The target was CopY, a bacterial transcriptional repressor. Its binding site spanned two helical stretches and the loop between them, with nonpolar side chains lying among charged and hydroxyl-bearing ones.

Target sequence: MARQRSDERPKSRARTLPEKPLSPSEWRVMQACWKLGRTTIRDILLDIADRAPAMSYTTVHMLLSRIVEKGYLALEQDRGNNYYTAAVERESIVRLAAEDFVDNILAGEPKNLEILDEVLAARKAKRPRRRKSS

The starting design was a helical minibinder of 85 residues: MDFSKMSNAEFLRIVISLGNDDDHEGIEEVLDRMAEAAGDEGAEITEEAREALEALEAADESEKEEKFGAALTLMQKLLPIIKAQ

This is the structural model for those sequences.
């Protein structure tokens, strides 16, 4: 009776996930950080500008500070340069956000889940097919 | 260099590349060309940007990134002014 719930947690999850969610602009910055690895604000600015409307240095600096405070990034300072590294696995945060959306926005209602299915189907129809092997 | 047709991404690539090389003369040259293109409409922002570049040139290692960011932000503001010409 006492042992069924605590034993089901995956052992591979070793650290506490951040409690506060990322805002849409913070997601944009975090995607850059996960892609780039240990990086700088200059490289983050360039990465965002290649795939979305450019952001100002000041805006990205503010967002980075918020993301570090929330626990998604670790900041290392070296001779006045700031280096940012993701403190959490991208897959874990994406899963958490998806679960929260399903549970709290869609509320598990069949009608809302059907809408999600339609959205996902549209996205899969736009994906390129698997590369042909030589 | 035709700033009136330059995207924000192209602008950032140019100035950040110069900043990565600590090429402050190069950044000042970009600002000079932007000031010419922006004319009187950009004069106040240009003056602020020149002050920011002077601060960057005088900055020690602990201040360089902050001063670079200030200069870059001001130069970014000139781009829409040039495009509105």
């Amino acid at each position: 009776m006492a042992r069924q719930r605590s034993d089901e947690r995956p052992k591979s999850r070793a650290r506490t996930l951040p409690e506060k969610p990322l805002s849409p602009s913070e997601w944009r910055v975090m995607q850059a950080c996960w892609k780039l690895g240990r990086t700088t604000i200059r490289d983050i600015l360039l990465d965002i500008a290649d795939r979305a409307p450019a952001m100002s240095y000041t805006t990205v600096h503010m967002l980075l500070s918020r993301i570090v405070e929330k626990g998604y990034l670790a900041l290392e300072q070296d001779r006045g340069n700031n280096y940012y590294t993701a403190a959490v696995e991208r897959e874990s945060i994406v899963r958490l956000a998806a679960e929260d959306f399903v549970d709290n926005i869609l509320a598990g209602e069949p009608k809302n889940l059907e809408i999600l299915d339609e959205v996902l189907a549209a996205r899969k129809a736009k994906r390129p097919r698997r590369r042909k092997s030589s | 260099m035709d700033f009136s047709k330059m995207s924000n991404a192209e602008f950032l690539r140019i100035v950040i590349s110069l900043g990565n090389d600590d090429d402050h003369e190069g950044i000042e040259e970009v600002l000079d060309r932007m000031a010419e293109a922006a004319g009187d409409e950009g004069a106040e922002i240009t003056e602020e940007a020149r002050e920011a570049l002077e601060a960057l040139e005088a900055a020690d290692e602990s201040e360089k990134e902050e001063k670079f960011g200030a200069a870059l932000t001001l130069m970014q503001k000139l781009l829409p002014i040039i495009k509105a010409q």

All structures and outcomes here were computed, so statements about binding describe how good an interface looked in prediction and rest on no experiment.

On the target, I41, R42, L45, L46, A49, Y57 and T58 lay in helices, while D50, A54, M55 and S56 lay in the loop. The binder's first helix ran along target R42, L46, A49, D50 and A54, and its fourth helix faced target R42, Y57 and T58. Each variant was made from the best design so far, called the working design, and compared with it. Substitutions always refer to the binder.

The first variant combined E65S and F68Y in the fourth helix, and it ranked far worse than the starting design. Binder E65 had formed a salt bridge with target R42 and had both leaned against and hydrogen-bonded to target Y57. Serine kept the hydrogen bonds but lost the packing and the salt bridge. Tyrosine at 68 stayed against R42 and also reached Y57, which apparently did not compensate. Neither substitution was kept.

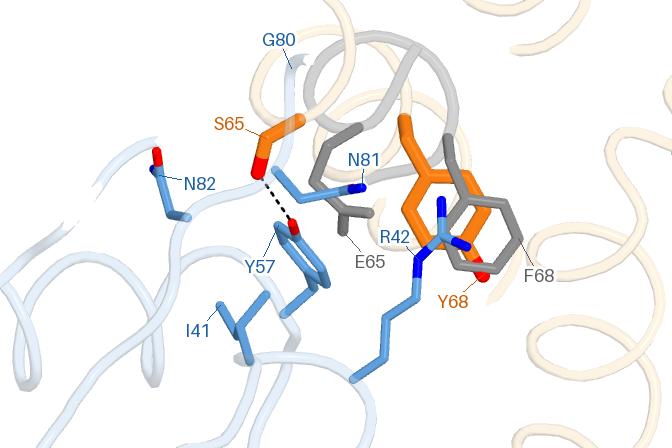
E65S and F68Y near target R42 and Y57, with old side chains in gray, new ones in orange and target residues in blue. In every panel, a dashed line is a polar contact in that particular model; the text follows the consensus of the predictions, so the two can differ.

A9E in the first helix, paired with E65F, came out far behind in the prediction. Binder A9 had rested against target A49, but the variant could not be placed reliably on the target, so its new contacts are unknown. Phenylalanine cannot form a salt bridge with target R42, and a glutamate near target D50 may have added charge repulsion.

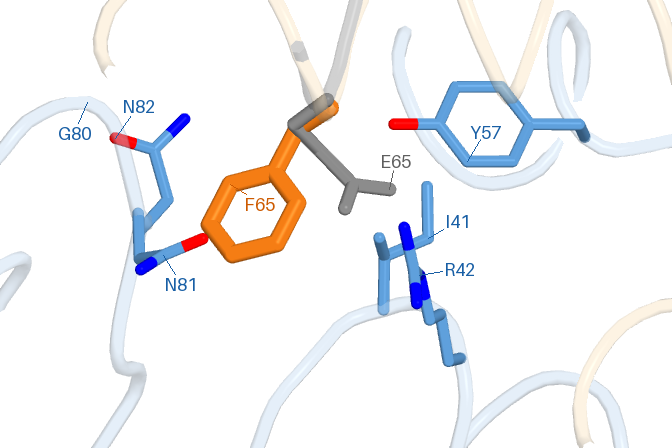
E65F near target I41, R42 and Y57, with the variant laid onto the earlier design's pose.

With N8F in the first helix and F68W in the fourth, the modelled interaction got much weaker. Both larger side chains kept the old partners, target A54 for position 8 and target R42 for position 68. The losses appeared elsewhere: binder A9 left target A49, and binder E65 lost its salt bridge to R42 and a hydrogen bond to target Y57. Added bulk may have disturbed neighbouring contacts, so it pays to look beyond the substituted residues.

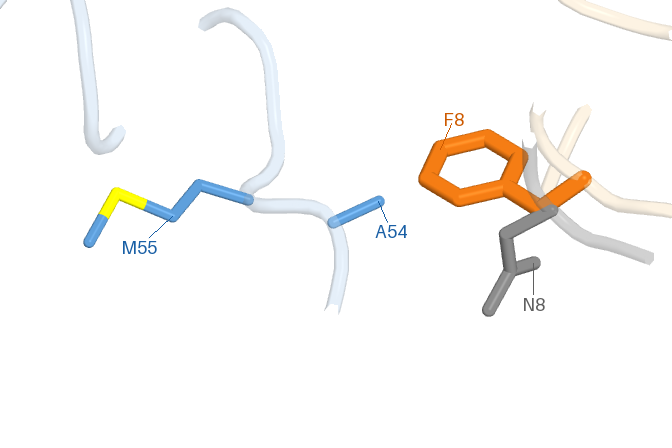
N8F beside target A54 and M55.

The next variant carried I16M in the first helix and P80Q in the fourth, and it outperformed the starting design in silico. Binder I16 had lain against target R42 and L46. Methionine, longer and unbranched, retained these and extended to target L45. Position 80 made no lasting target contact before or after, although replacing a proline may have steadied the helix. Either substitution could account for the gain.

The first helix also rearranged its contacts. Binder N8 moved from target A54 to A49 and made hydrogen bonds involving the backbone with A49 and D50. Binder A9 lost its packing against A49, and binder R13 its salt bridge with D50. This variant became the working design.

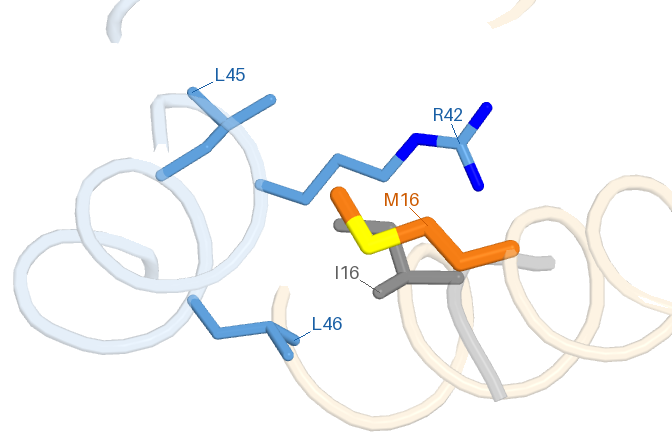
I16M among target R42, L45 and L46.

Adding A9R and T73V was predicted to be severely damaging. In the working design, the backbone of binder A9 hydrogen-bonded to target D50, while binder T73, in the fourth helix, touched target S56 and T58 and hydrogen-bonded to the latter. No dependable model of the new complex emerged. Valine resembles threonine in shape but lacks its hydroxyl, and arginine needs far more room than alanine, so either could have been responsible.

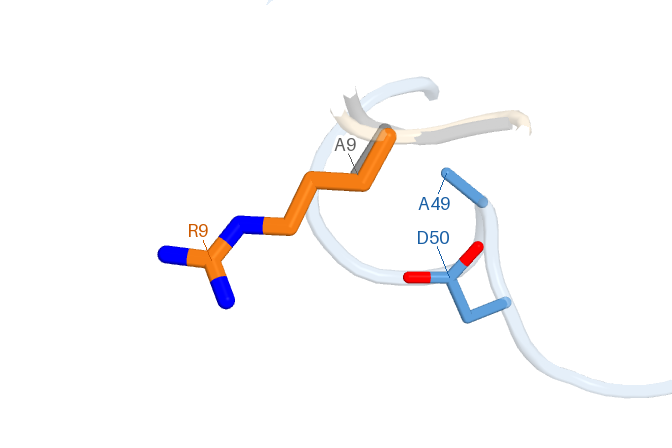
A9R near target A49 and D50, with the variant superimposed on the earlier design's pose.

R13Q in the first helix and L72M in the fourth together ranked far worse than the working design. Glutamine at 13 only grazed target L46, as arginine had, and methionine at 72 sat against target Y57, as leucine had. The contacts did not explain the drop.

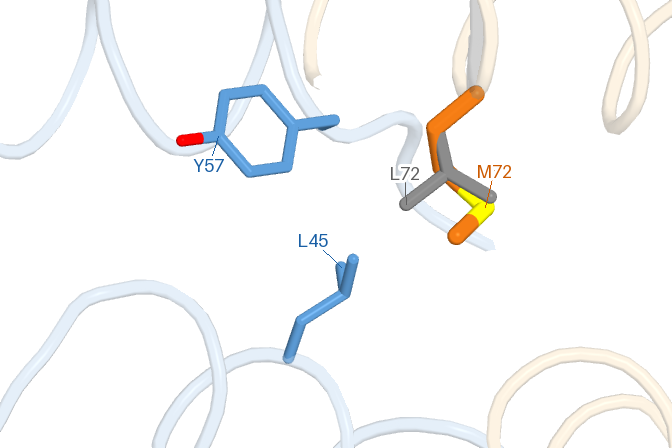
L72M next to target L45 and Y57.

A variant with A9Y and M16F underperformed in silico. Tyrosine at 9 spread over target L46, A49 and D50 but gave up the backbone hydrogen bond to D50. Phenylalanine at 16 met the same target residues as methionine: R42, L45 and L46. The lost hydrogen bond may have mattered, or a rigid ring may have fitted less well than a flexible chain. Touching more of the target was not enough, and the variant was dropped.

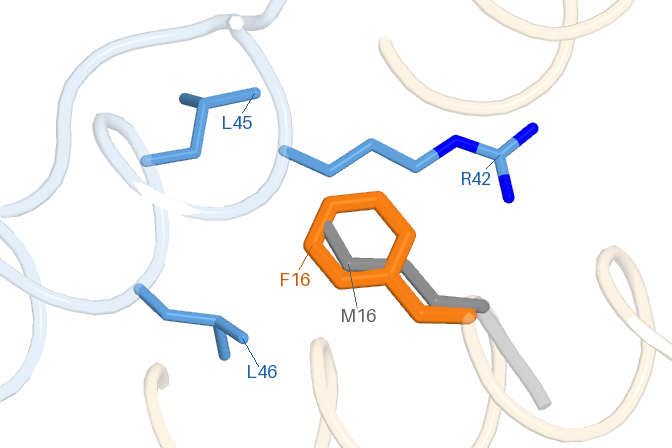
M16F with target R42, L45 and L46.

S7R, in the loop before the first helix, was combined with N8G, and the modelled interaction became far weaker. Binder S7 had brushed target D50, and binder N8 had engaged target A49 and D50. Neither replacement held a consistent contact. Binder A9 and R13 reverted to their starting contacts with A49 and D50, while A9 lost its backbone hydrogen bond and binder T73 lost touch with target S56. Glycine, flexible and without a side chain, may have loosened the start of the helix.

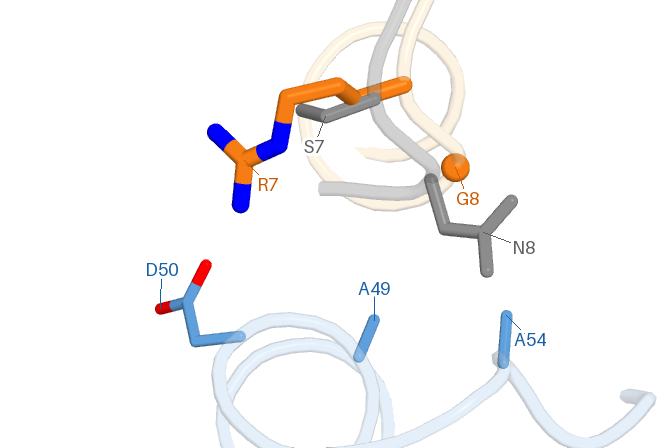
S7R and N8G near target A49, D50 and A54.

M16W together with G69F, in the fourth helix, fell far behind in the prediction. Binder M16 had covered target R42, L45 and L46, and binder G69 had lain just within reach of target Y57 and T58. The variant's position on the target was uncertain. Crowding is a plausible cause, since both substitutions put large rings where the two proteins already approached each other.

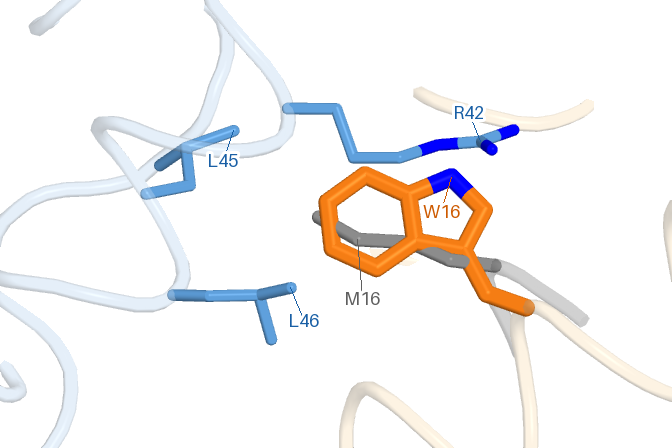
M16W alongside target R42, L45 and L46.

The pairing of E65R with L72P was predicted to be highly damaging. No reliable arrangement of the complex was found, but the chemistry suggests two problems. Arginine at 65 reversed the charge that had paired with target R42. Proline at 72 replaced a leucine resting on target Y57 and removed a backbone NH, which a helix normally uses for its own hydrogen bonding.

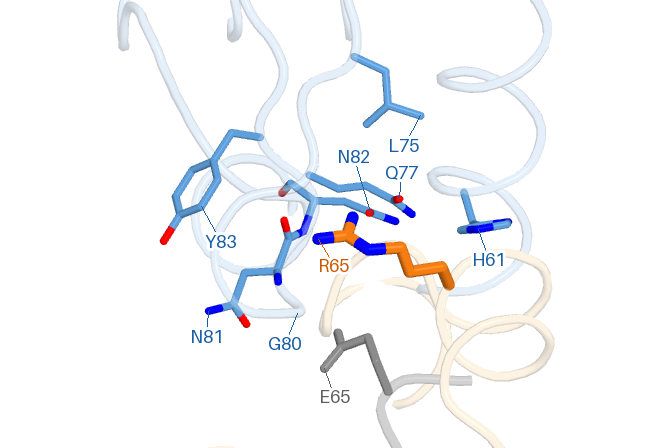
E65R with target H61, N81 and Y83, the variant overlaid on the earlier design's pose.

N20T in the first helix and E65Q, both modest changes in size, ranked much worse. Threonine at 20 preserved asparagine's hydrogen bond to target R42. Glutamine at 65, however, lost the salt bridge and the hydrogen bond to target Y57, and only skimmed Y57 and target N81. Binder R13 and M16 gained contacts, but binder L12, F68 and Q76 lost theirs with target L46, R42 and M55, respectively. Since glutamine is nearly a neutral copy of glutamate, the result suggests that charge mattered at 65, though N20T may have contributed.

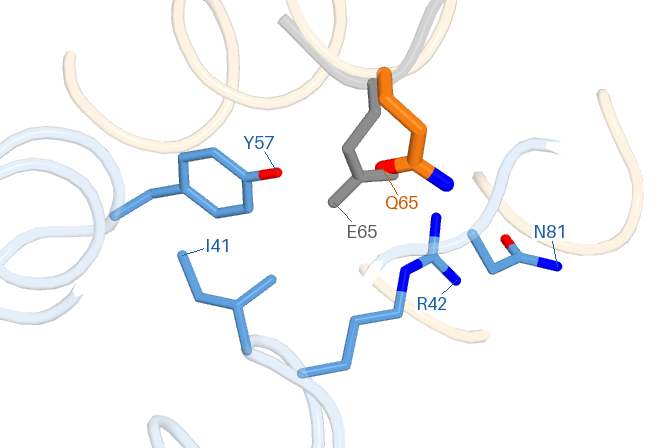
E65Q among target I41, R42, Y57 and N81.

When R13Q was combined with E65D, the variant underperformed by a wide margin in silico. Position 13 remained at the fringe of target L46. Aspartate at 65 kept the salt bridge with target R42 but, being one carbon shorter, no longer engaged target Y57. Binder Q76 also lost its hydrogen bond to the backbone of target M55. Reach may therefore matter at 65 as well as charge. However, both variants containing R13Q fared poorly, so that substitution could also have been the cause.

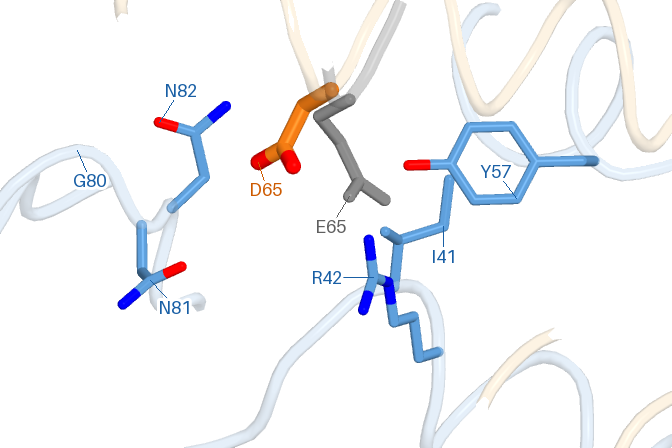
E65D close to target I41, R42 and Y57.

N8P and G19D, both in the first helix, came out ahead in the prediction. Binder G19 had made no persistent target contact, whereas aspartate formed a salt bridge with target R42, joining binder E65 around that positive charge. Proline at 8 gave up asparagine's hydrogen bonds but stayed against target A49. Proline is generally accommodated much more easily at the start of a helix than in its middle, and it may have stiffened this end. Neither substitution was tested alone, and both were carried into the new working design.

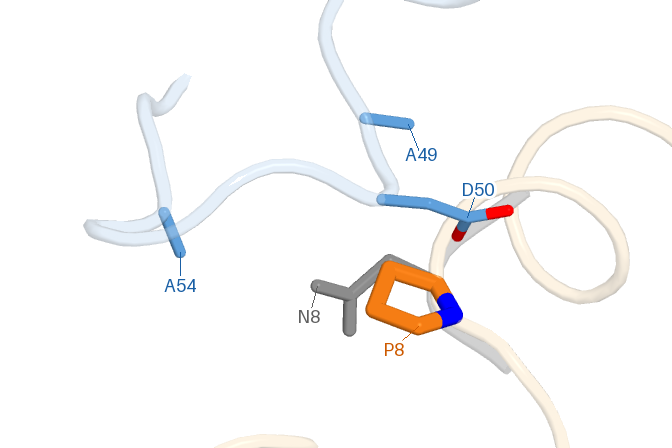
N8P beside target A49, D50 and A54.

On that background, P8G with G69L made the modelled interaction much weaker. Glycine at 8 had only faint contact with target A49 and A54. As in the earlier variant with glycine there, binder A9 lost its backbone hydrogen bond to target D50 and settled against A49, while binder R13 regained its salt bridge with D50. Leucine at 69 pressed on target Y57, which glycine had scarcely reached, but binder E65 lost its hold on that tyrosine. The new contact may have displaced a more useful one.

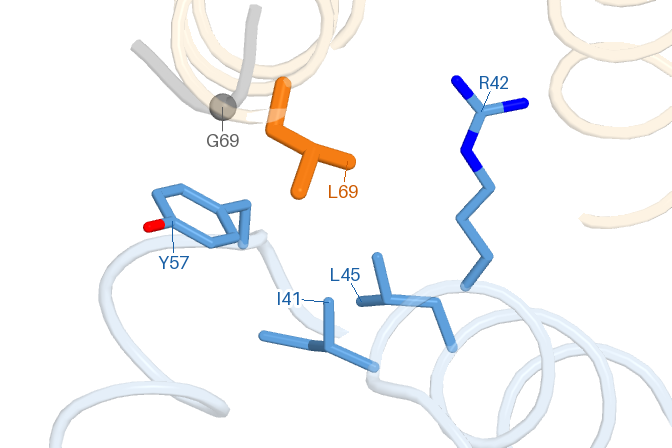
G69L with target I41, R42, L45 and Y57.

A9Q plus Q76I, in the fourth helix, ranked far below the working design. Binder Q76 had hydrogen-bonded to the backbone of target M55 and Y57 while lying against target S56, and binder A9 had made its backbone hydrogen bond to target D50. The variant gave no trustworthy placement. An isoleucine side chain cannot form hydrogen bonds, which offers one explanation, and the larger residue at 9 offers another.

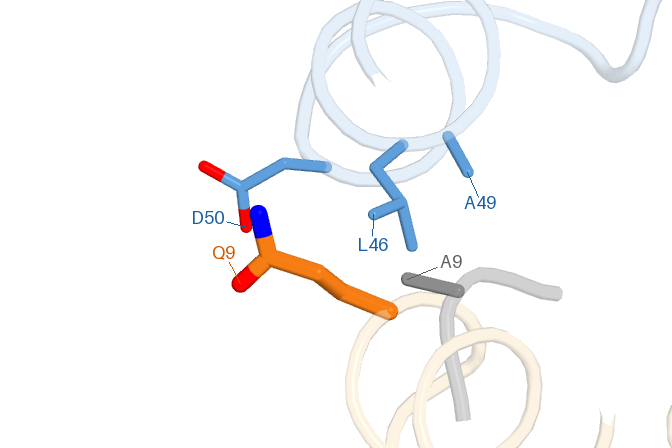
A9Q near target L46, A49 and D50.

E65V combined with G69L was predicted to be very damaging. How this variant would sit on the target remained unresolved. Valine could reproduce neither glutamate's salt bridge with target R42 nor its side-chain hydrogen bond to target Y57, and leucine in place of glycine may have crowded the same tyrosine. The working design was retained.

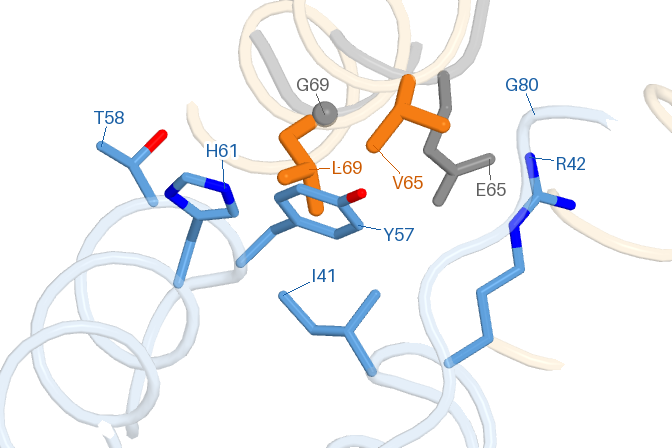
E65V and G69L near target R42, Y57 and T58, with the variant placed on the earlier design's pose.

The best design overall carried N8P, I16M, G19D and P80Q. It ranked far better than the starting design, and its interface was predicted with confidence.

Final sequence: MDFSKMSPAEFLRIVMSLDNDDDHEGIEEVLDRMAEAAGDEGAEITEEAREALEALEAADESEKEEKFGAALTLMQKLLQIIKAQ

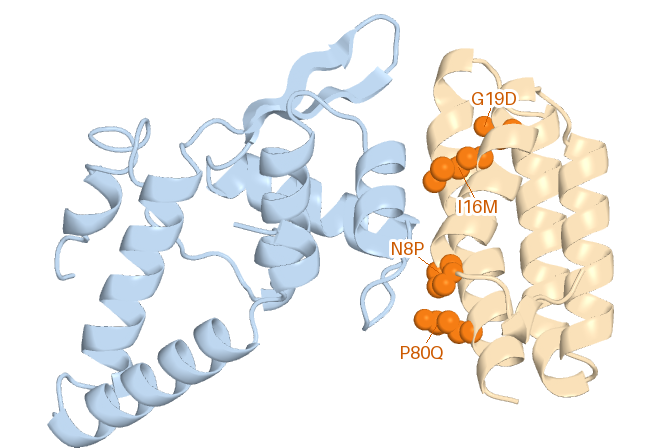
The whole final complex, with the target in pale blue, the binder in pale orange and side chains that differ from the start as orange spheres.

Taken together, the predictions favored a binder that surrounded target R42, using acidic side chains at 19 and 65, a hydrogen-bonding asparagine at 20, and packing from M16 and F68. Glutamate appeared to suit 65 because it had both the charge for R42 and the length to engage target Y57. Nonpolar binder residues covered the neighbouring surface, with L12 and the flexible M16 on target L45 and L46, and L72 on Y57. Polar binder residues T73 and Q76 supplied hydrogen bonds to target T58 and to the backbone of target M55 and Y57, respectively. At the start of the first helix, the compact P8 and A9 met target A49 and D50.

The predictions disfavored variants that neutralized, shortened or reversed the acid at binder position 65, enlarged A9 or G69, put an aromatic ring at 16, or removed the polar groups at 73 or 76. The same held for glycine at 8, glutamine at 13 and proline at 72. Because substitutions always came in pairs, these preferences are inferences, best supported where a pattern recurred with different partners, as it did at 65.